# Editing an antibody against an HPr domain protein

The target is an HPr domain-containing protein from a Clostridiales bacterium, and the sequence shown may be a single domain of it. The binder is an antibody Fv, made of heavy-chain and light-chain variable domains.

Target sequence: MRELYVTLPDVQRVQKFVSTLTKLNGDFELVSGGHVLDARSLMGIFTLDLAHPILLRVYDESQPNINAMRPFLADGEEEIR

Starting design: VH: EVQLQQSGAELVKAGASVKLSCPASGLSITDAEIHWVKQRPEQGLEWIGRIIPLFGDTKFDPKFQGKATITADTSSNTAYLQLSSLTSEDTAVYYCARKFNFGFDYWGQGTTLTVSS VL: DIQMTQSSSSFSVSLGDRVTITCKATEDIRVGLAWYQQKPGSAPRLLISGASNLQTGVPSRFSGSGSGKDYTLSITSLQTEDVATYYCQQSAYNSYTFGGGTKLEIK

This is the structural model for those sequences.
């Protein structure tokens, strides 16, 4: 399991994020304010505080899954590992 | 209150096609993720596929590729399942359901399809 | 493709029993696991999502647990209204596969 921070600041970014994830296999969770959501849940994501970076859990750490997340990473996330 | 009000029972001849409807109230299907599930008594629940109308995006179980078509009409707030080239194996109850988070939290009552020779 | 196996197709049970239904996946599905109850002539009812999250309106005698490939639904004091068929389902993989179901019967 890999933990990454993503930014989803507007509706267009959320839609692209969900559309990307619906083509992938494996579990993806968003964690915010004590809530854990399926990251593929468009309606669920709009219940979160999108003004701040959100923790993403990637359970299937395959290279396609990790690469697909790169456009959505919060600043500095790639520098950590 | 959220409701998925499925169409009534259908009796259809083998070789024909049928289109089953899933009108929604209390939610907009545009933003929803709508799934279809087949149930035969001997086989339990089988996932057919789903649509996310906002993206125009569909996905199917490989068993239903070429058999099933899933569409939505956002102006009537209705999802549809079309089954082609019907056989006796298609005799079943068909459910529509909304996925929210990690579960199907709202289900239609089901439409019974009977395929006659 | 993910296969979901429920260990028994039926149980003979008595009122007040503790009942445990197991579900095994062919791959790790950690968060994409749901449990449904279905009574004859009715649609399935979601009991538990995310392996352990009890749904609103579901009695607290129901609980879910598990991780990896192995998951459990427990009923801790069987009531007459709990006599039904129970299904697990995974959504970690884009086939949303159901288990074969487990029917509870009064002996």
């Amino acid at each position: 399991m890999r933990e990454l921070y993503v930014t989803l600041p507007d509706v267009q970014r959320v839609q692209k994020f969900v559309s990307t994830l619906t083509k992938l296999n494996g579990d993806f969770e968003l964690v915010s304010g004590g809530h854990v959501l399926d990251a593929r849940s468009l309606m669920g994501i709009f219940t979160l505080d999108l003004a701040h970076p959100i923790l993403l859990r990637v359970y299937d750490e395959s290279q396609p899954n990790i690469n697909a997340m790169r456009p959505f990473l919060a600043d500095g996330e790639e520098e950590i590992r | 209150e959220v409701q998925l009000q499925q169409s009534g029972a259908e009796l259809v001849k083998a070789g024909a096609s049928v289109k089953l409807s899933c009108p929604a109230s209390g939610l907009s299907i545009t933003d929803a993720e709508i799934h279809w599930v087949k149930q035969r008594p001997e086989q339990g629940l089988e996932w057919i596929g789903r649509i996310i109308p906002l993206f125009g995006d569909t996905k199917f179980d490989p068993k239903f590729q070429g058999k099933a078509t899933i569409t939505a009409d956002t102006s009537s707030n209705t999802a549809y399942l079309q089954l082609s080239s019907l056989t006796s194996e298609d005799t079943a109850v068909y459910y529509c359901a909304r996925k929210f988070n990690f579960g199907f939290d709202y289900w239609g009552q089901g439409t019974t399809l009977t395929v006659s020779s | 493709d993910i296969q979901m196996t429920q260990s028994s197709s039926s149980f003979s049970v008595s009122l007040g029993d503790r009942v445990t239904i197991t579900c095994k996946a062919t791959e790790d599905i950690r968060v994409g696991l749901a449990w449904y109850q279905q009574k004859p002539g009715s649609a399935p009812r979601l009991l538990i999502s995310g392996a352990s999250n009890l749904q609103t309106g579901v009695p607290s005698r129901f609980s879910g647990s598990g991780s990896g490939k192995d998951y459990t639904l427990s009923i801790t004091s069987l009531q007459t209204e709990d006599v039904a068929t129970y299904y697990c389902q995974q959504s970690a993989y884009n086939s949303y596969t159901f288990g074969g179901g487990t029917k509870l019967e009064i002996k």

The target site spans helical residues (Q15, V18, S19, T22, L42, M43, G44, F46), strand residues (F28, E29, L37, D38) and loops (N25 to D27, R40, S41, Y59, D60). Numbering is sequential along each chain, rather than following an antibody convention.

All structures and binding outcomes here are predictions, with no affinity measurements behind them. Each trial edits the best design so far, called the baseline, and is compared with it.

## 1. Light-chain V31I

Light-chain V31, in CDR-L1, rests against target D27, E29 and Y59, and its backbone hydrogen-bonds to D27. What does the slightly larger isoleucine do?

The variant is predicted to bind more weakly and is dropped. It has no reliable modelled pose, so the idea that space here is tight remains a guess.

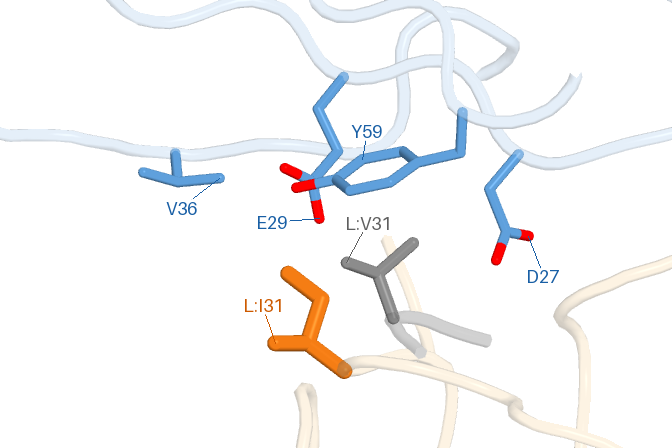
Light-chain V31I near target D27, E29 and Y59, with the old side chain gray, the new one orange and target residues blue. Throughout, dashed lines are the polar contacts of just the one model drawn; some don't hold up in repeat predictions, and the text doesn't count them.

## 2. Light-chain A92S

Light-chain A92, in CDR-L3, makes a backbone-to-backbone hydrogen bond with target G26. How does adding a hydroxyl affect binding?

Computed binding goes up, and A92S enters the baseline. Serine keeps the G26 bond and adds one to target D27, probably because its small hydroxyl can reach the aspartate without displacing the backbone.

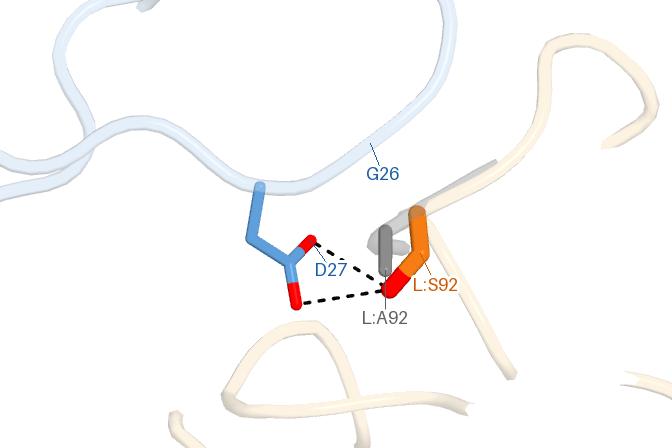
Light-chain A92S beside target G26 and D27.

## 3. Heavy-chain N101R

Heavy-chain N101, in CDR-H3, touches target L37 and hydrogen-bonds to the backbone of D38. What happens with arginine here?

Predicted binding falls sharply, and the baseline stands. No dependable pose emerges. A positive charge might seem suited to D38, but asparagine binds its backbone, a short-range fit that arginine may be too long to reproduce.

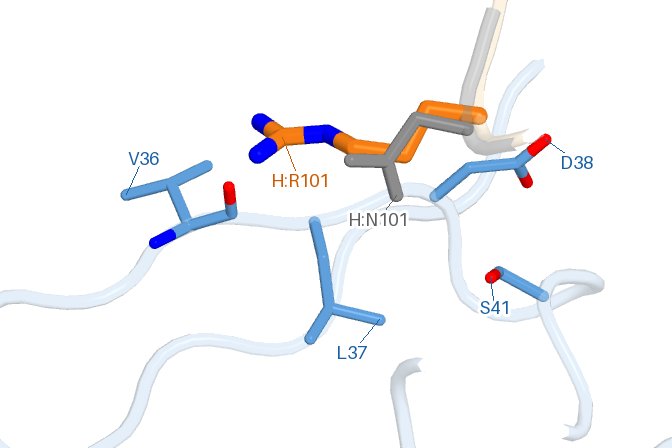
Heavy-chain N101R laid onto the earlier pose, near target L37, D38 and S41.

## 4. Heavy-chain D31L

Heavy-chain D31, in CDR-H1, only grazes target L42 and M43. How does leucine fare in its place?

This design is predicted to bind much more tightly and becomes the baseline. Leucine settles against M43, and this greasy patch likely prefers a hydrocarbon to a charge. Elsewhere, heavy-chain F100 and F102 gain contact with target S41 and D27 respectively, and light-chain Y93 hydrogen-bonds to target D60.

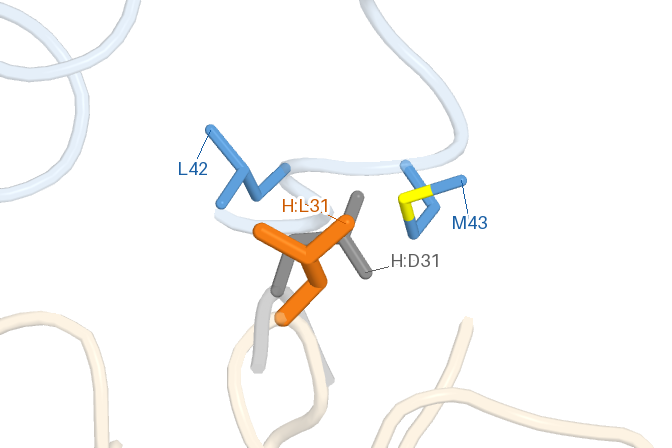
Heavy-chain D31L beside target L42 and M43.

## 5. Light-chain V31Y

Light-chain V31 still lies against target D27, E29 and Y59, with its backbone bonded to D27. What does an aromatic ring do here?

Computed binding drops steeply, so valine stays. Tyrosine hardly reaches D27, and hydrogen bonds vanish from light-chain G32 to D27 and from heavy-chain K59 to target T22. Together with the isoleucine result, this suggests little room beyond valine.

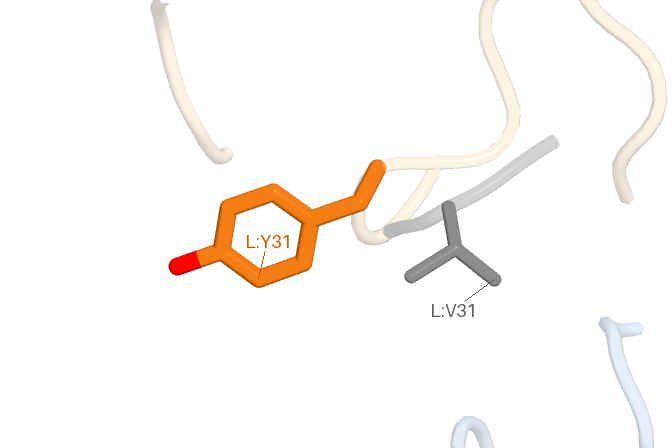
Light-chain V31Y, with the old binder laid onto the new pose and no target residue close enough to draw.

## 6. Heavy-chain F55L + light-chain R30P

Heavy-chain F55, in CDR-H2, covers target Q15, V18 and S19. Light-chain R30, in CDR-L1, touches target Y59 and bonds to D27 through its backbone. What follows from changing both?

The pair is predicted to bind more tightly, and both edits are carried forward. Leucine trades S19 for L42, while proline lies against D27 and Y59 without the backbone bond. Some other contacts lapse, and heavy-chain E33 comes near the like-charged target D38. Better nonpolar fit or a stiffer loop could explain the gain, but neither edit is tested alone.

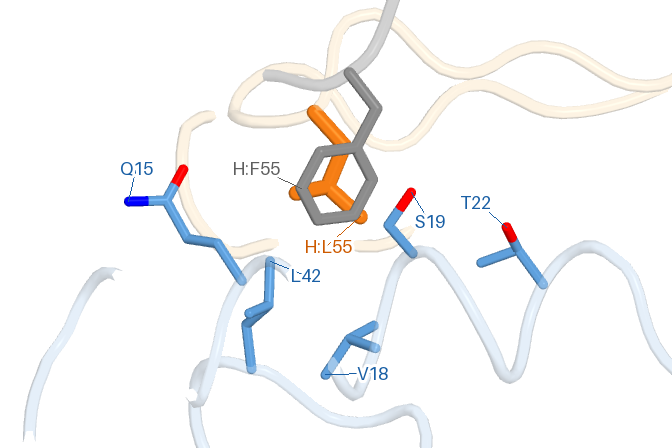
Heavy-chain F55L among target Q15, V18, S19, T22 and L42.

## 7. Light-chain S92N

Light-chain S92 hydrogen-bonds to the target's G26 backbone and to D27. How does asparagine compare?

Computed binding goes down, and serine is retained. Asparagine still bonds to D27, but the G26 bond is lost, as is the backbone bond from light-chain N94 to target N25. The larger side chain probably nudges the loop out of position.

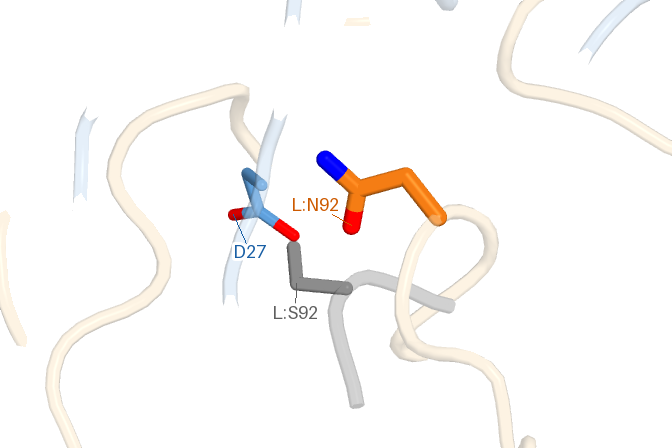
Light-chain S92N near target D27, with the old binder laid onto the new pose.

## 8. Heavy-chain L55K + light-chain V31I

Heavy-chain L55 contacts target Q15, V18 and L42, while light-chain V31 contacts D27, E29 and Y59. What do lysine and isoleucine do together?

The variant is predicted to bind far more weakly and is discarded. Its pose is too uncertain to read. V31I was already unfavorable alone, and a charge beside V18 and L42 may add to the cost, though lysine's share is unknown.

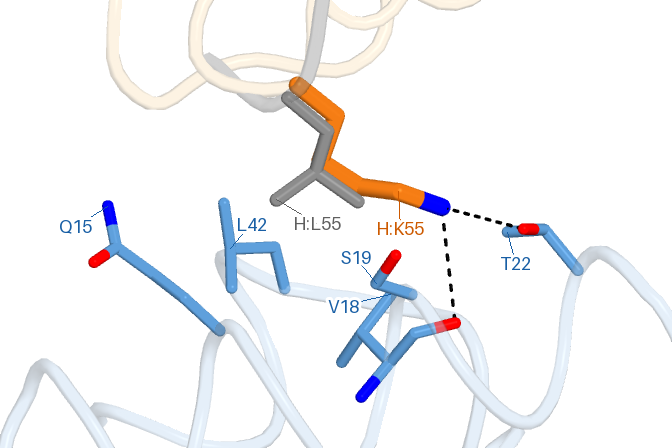
Heavy-chain L55K near target Q15, V18, S19, T22 and L42.

## 9. Light-chain Y93F

Light-chain Y93, in CDR-L3, leans on target N25 and G26. What is the effect of removing its hydroxyl?

Computed binding is essentially unchanged, and the baseline keeps tyrosine. Phenylalanine holds the N25 contact without G26, which suggests that the hydroxyl contributes little.

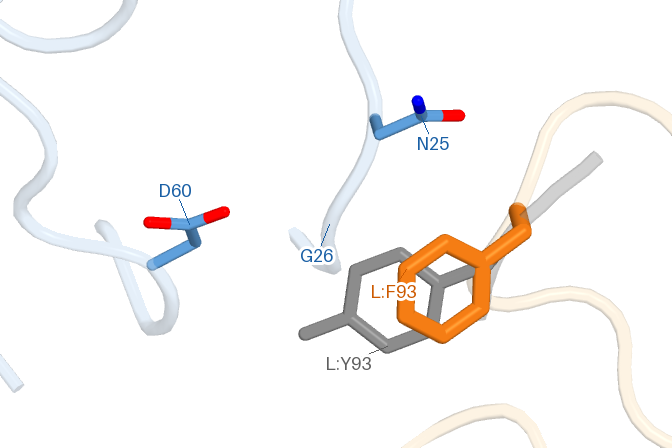
Light-chain Y93F near target N25, G26 and D60.

## 10. Light-chain S92Y

Light-chain S92 bonds to target G26 and D27. What if its hydroxyl sits on a large ring?

Weaker binding is predicted, so the edit is set aside. Tyrosine presses against both residues but hydrogen-bonds to neither, and light-chain Y93 loses touch with G26. Bulk appears to be a poor substitute for these bonds.

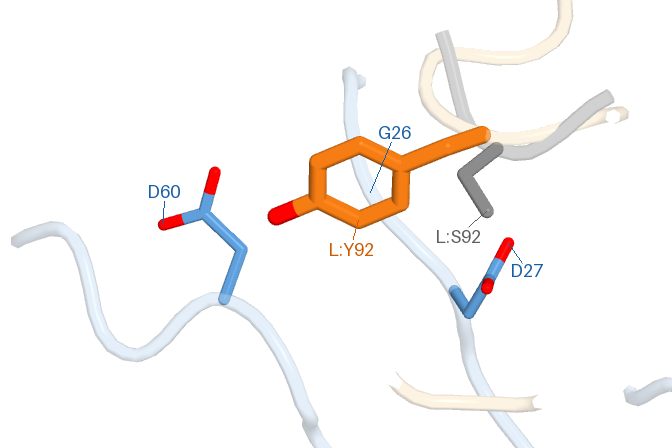
Light-chain S92Y near target G26, D27 and D60.

## 11. Heavy-chain L55V + K99L

Heavy-chain L55 reaches target Q15, V18 and L42, and heavy-chain K99, in CDR-H3, brushes target D38. How do these two aliphatic replacements fare?

Computed binding goes down a long way, and neither edit is kept. Valine touches V18 and S19 but misses Q15 and L42, while leucine 99 finds no lasting contact. Shorter reach, the loss of a positive charge near D38, or both could be responsible.

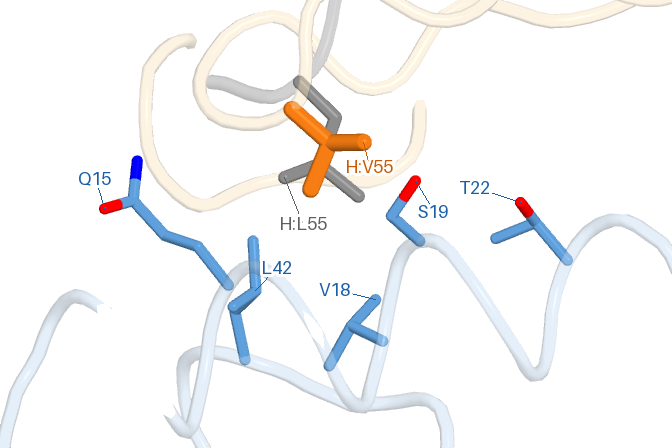
Heavy-chain L55V near target Q15, V18, S19, T22 and L42.

## 12. Heavy-chain E33L + light-chain N94L

Heavy-chain E33, in CDR-H1, sits near the similarly negative target D38. Light-chain N94, in CDR-L3, bonds through its backbone to target N25. What happens when both become leucine?

The design is predicted to bind much more weakly, leaving the baseline as it is. Leucine 33 just skims target R40, and leucine 94 keeps the backbone bond. With the like-charge pairing gone, the contacts do not explain the loss or show which edit causes it.

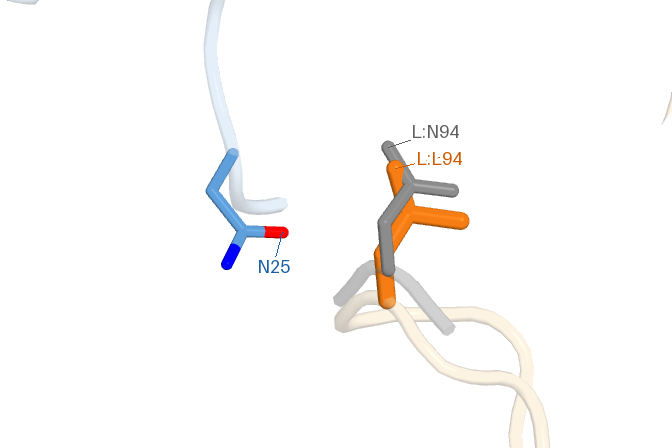
Light-chain N94L beside target N25.

## 13. Heavy-chain R98M

Heavy-chain R98, at the base of CDR-H3, makes only glancing contact with target M43. What does methionine change?

Predicted binding stays about level, and the edit is not adopted. Methionine has no persistent target contact, although heavy-chain L27 now meets M43. Position 98 seems peripheral to the interface.

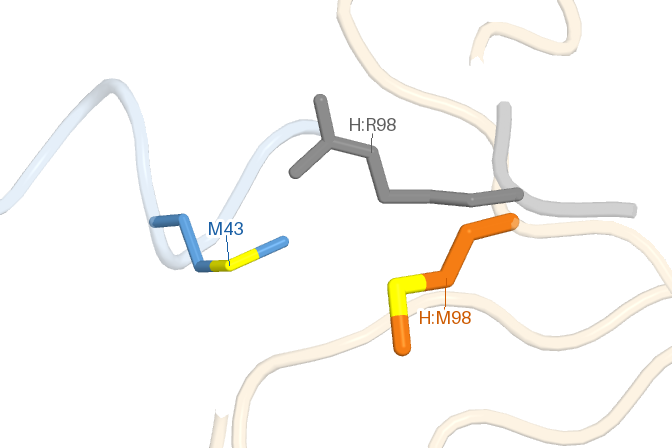
Heavy-chain R98M near target M43.

## 14. Heavy-chain L55N

Heavy-chain L55 lies against target Q15, V18 and L42. How does a polar residue of similar size compare?

Computed binding declines, so leucine remains. Asparagine leaves those partners and only brushes target S19 and T22, while heavy-chain D57 loses its hydrogen bond to T22. This single edit supports a preference for a nonpolar side chain here.

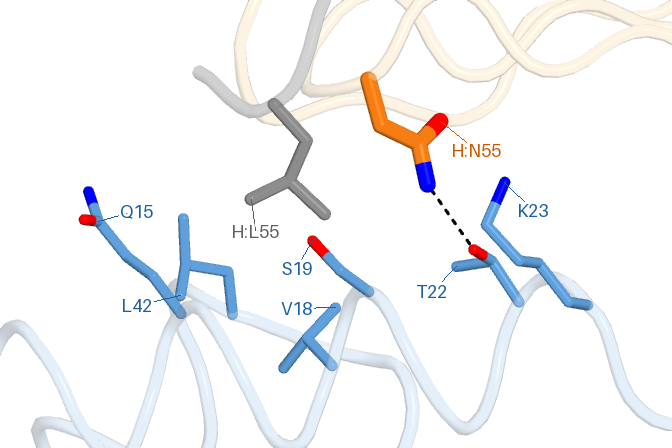
Heavy-chain L55N near target Q15, V18, S19, T22 and L42.

## 15. Heavy-chain K99Y + light-chain S92G

Heavy-chain K99 lightly touches target D38, and light-chain S92 bonds to target G26 and D27. What comes of tyrosine and glycine at these positions?

The pair is predicted to bind more weakly and is not carried forward. Tyrosine also just grazes D38. Glycine keeps the G26 bond but loses the one to D27, and light-chain N94 loses its backbone bond to target N25. The missing hydroxyl is a plausible cause, but K99Y may contribute.

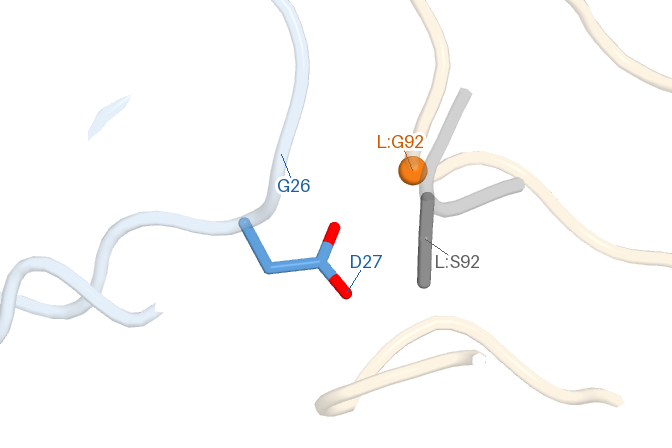
Light-chain S92G beside target G26 and D27.

## 16. Heavy-chain F102D

Heavy-chain F102, in CDR-H3, spreads across target D27, E29 and D38. What does aspartate do there?

Computed binding plunges, and phenylalanine stays. The ring's contacts give way to a negative charge near E29, and light-chain G32 loses its bond to D27. Lost packing and repulsion probably act together.

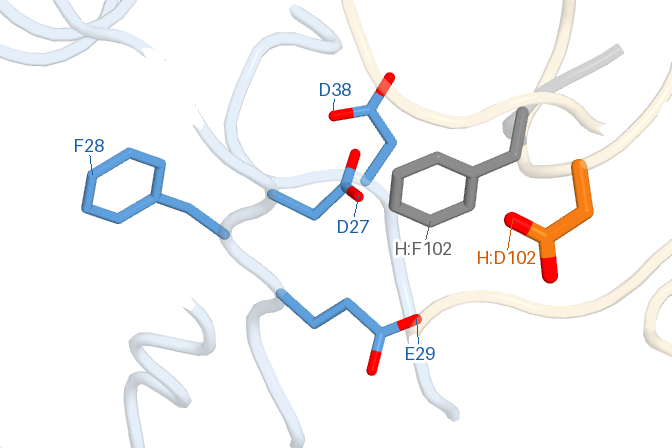
Heavy-chain F102D among target D27, F28, E29 and D38.

## 17. Light-chain N94D

Light-chain N94 hydrogen-bonds through its backbone to target N25. How does a negative charge affect this position?

The variant is predicted to bind about as tightly as the baseline, which is retained. Aspartate preserves the bond, probably because it resembles asparagine in shape and the contact uses the backbone.

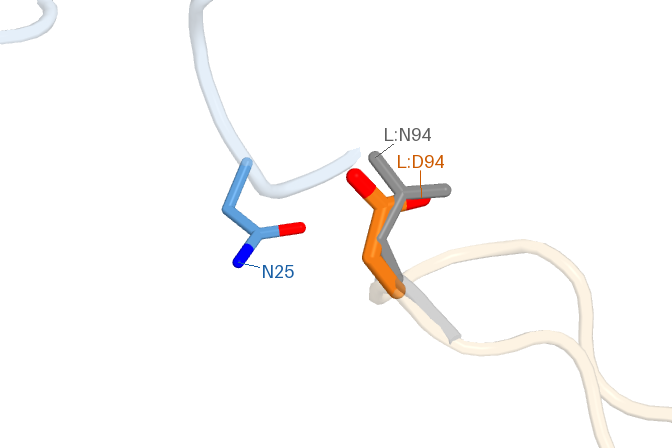
Light-chain N94D beside target N25.

## 18. Heavy-chain K59D + F102P

Heavy-chain K59, in CDR-H2, is in faint contact with target T22, while heavy-chain F102 covers target D27, E29 and D38. What results from aspartate and proline?

Much weaker binding is predicted, and both edits are dropped. Aspartate makes no stable contact, proline keeps only D38, and heavy-chain L55 leaves target L42. Heavy-chain F100 gains contacts with target S41 and G44, evidently without compensating. Losing the ring likely matters, as with F102D, but the edits cannot be separated.

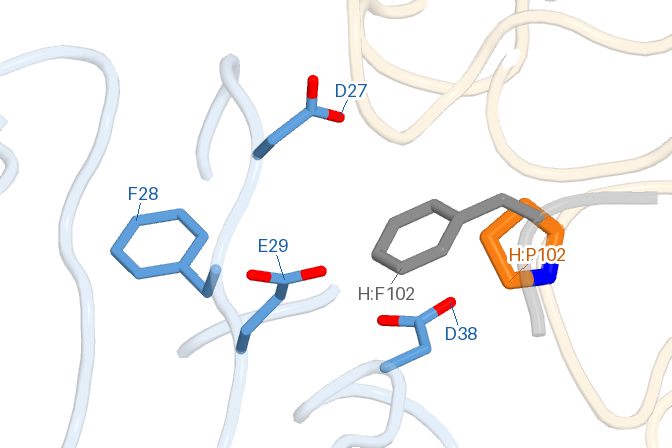
Heavy-chain F102P near target D27, F28, E29 and D38.

## The final design

The best design is the baseline from trial 6, carrying heavy-chain D31L + F55L and light-chain R30P + A92S. It has a confidently modelled interface and is predicted to bind much more tightly than the starting design.

Final design: VH: EVQLQQSGAELVKAGASVKLSCPASGLSITLAEIHWVKQRPEQGLEWIGRIIPLLGDTKFDPKFQGKATITADTSSNTAYLQLSSLTSEDTAVYYCARKFNFGFDYWGQGTTLTVSS VL: DIQMTQSSSSFSVSLGDRVTITCKATEDIPVGLAWYQQKPGSAPRLLISGASNLQTGVPSRFSGSGSGKDYTLSITSLQTEDVATYYCQQSSYNSYTFGGGTKLEIK

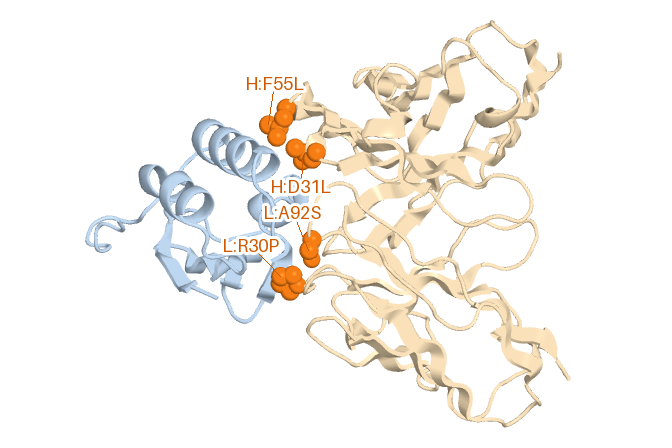
The final complex, with the target pale blue, the binder pale orange and side chains that differ from the start as orange spheres.

## What this target wants

On the target's helices, the predictions favor nonpolar side chains: leucine at heavy-chain 31 against L42, M43 and F46, and leucine at heavy-chain 55 against Q15, V18 and L42. Heavy-chain L54, D57 and F100 also contact these helices but are never varied.

Across the acidic D27, E29 and D38 surface, they favor phenylalanine at heavy-chain 102 and a compact asparagine at heavy-chain 101 that bonds to the D38 backbone. At the target's N25 to D27 loop, they favor small residues that preserve backbone hydrogen bonds: valine at light-chain 31 and serine at light-chain 92. Light-chain P30 fits alongside, though its own contribution is unknown. Light-chain 93 and 94 tolerate close analogues.

The predictions argue against extra bulk at light-chain 31 or 92, arginine at heavy-chain 101, and a polar or charged residue at heavy-chain 31, 55 or 102.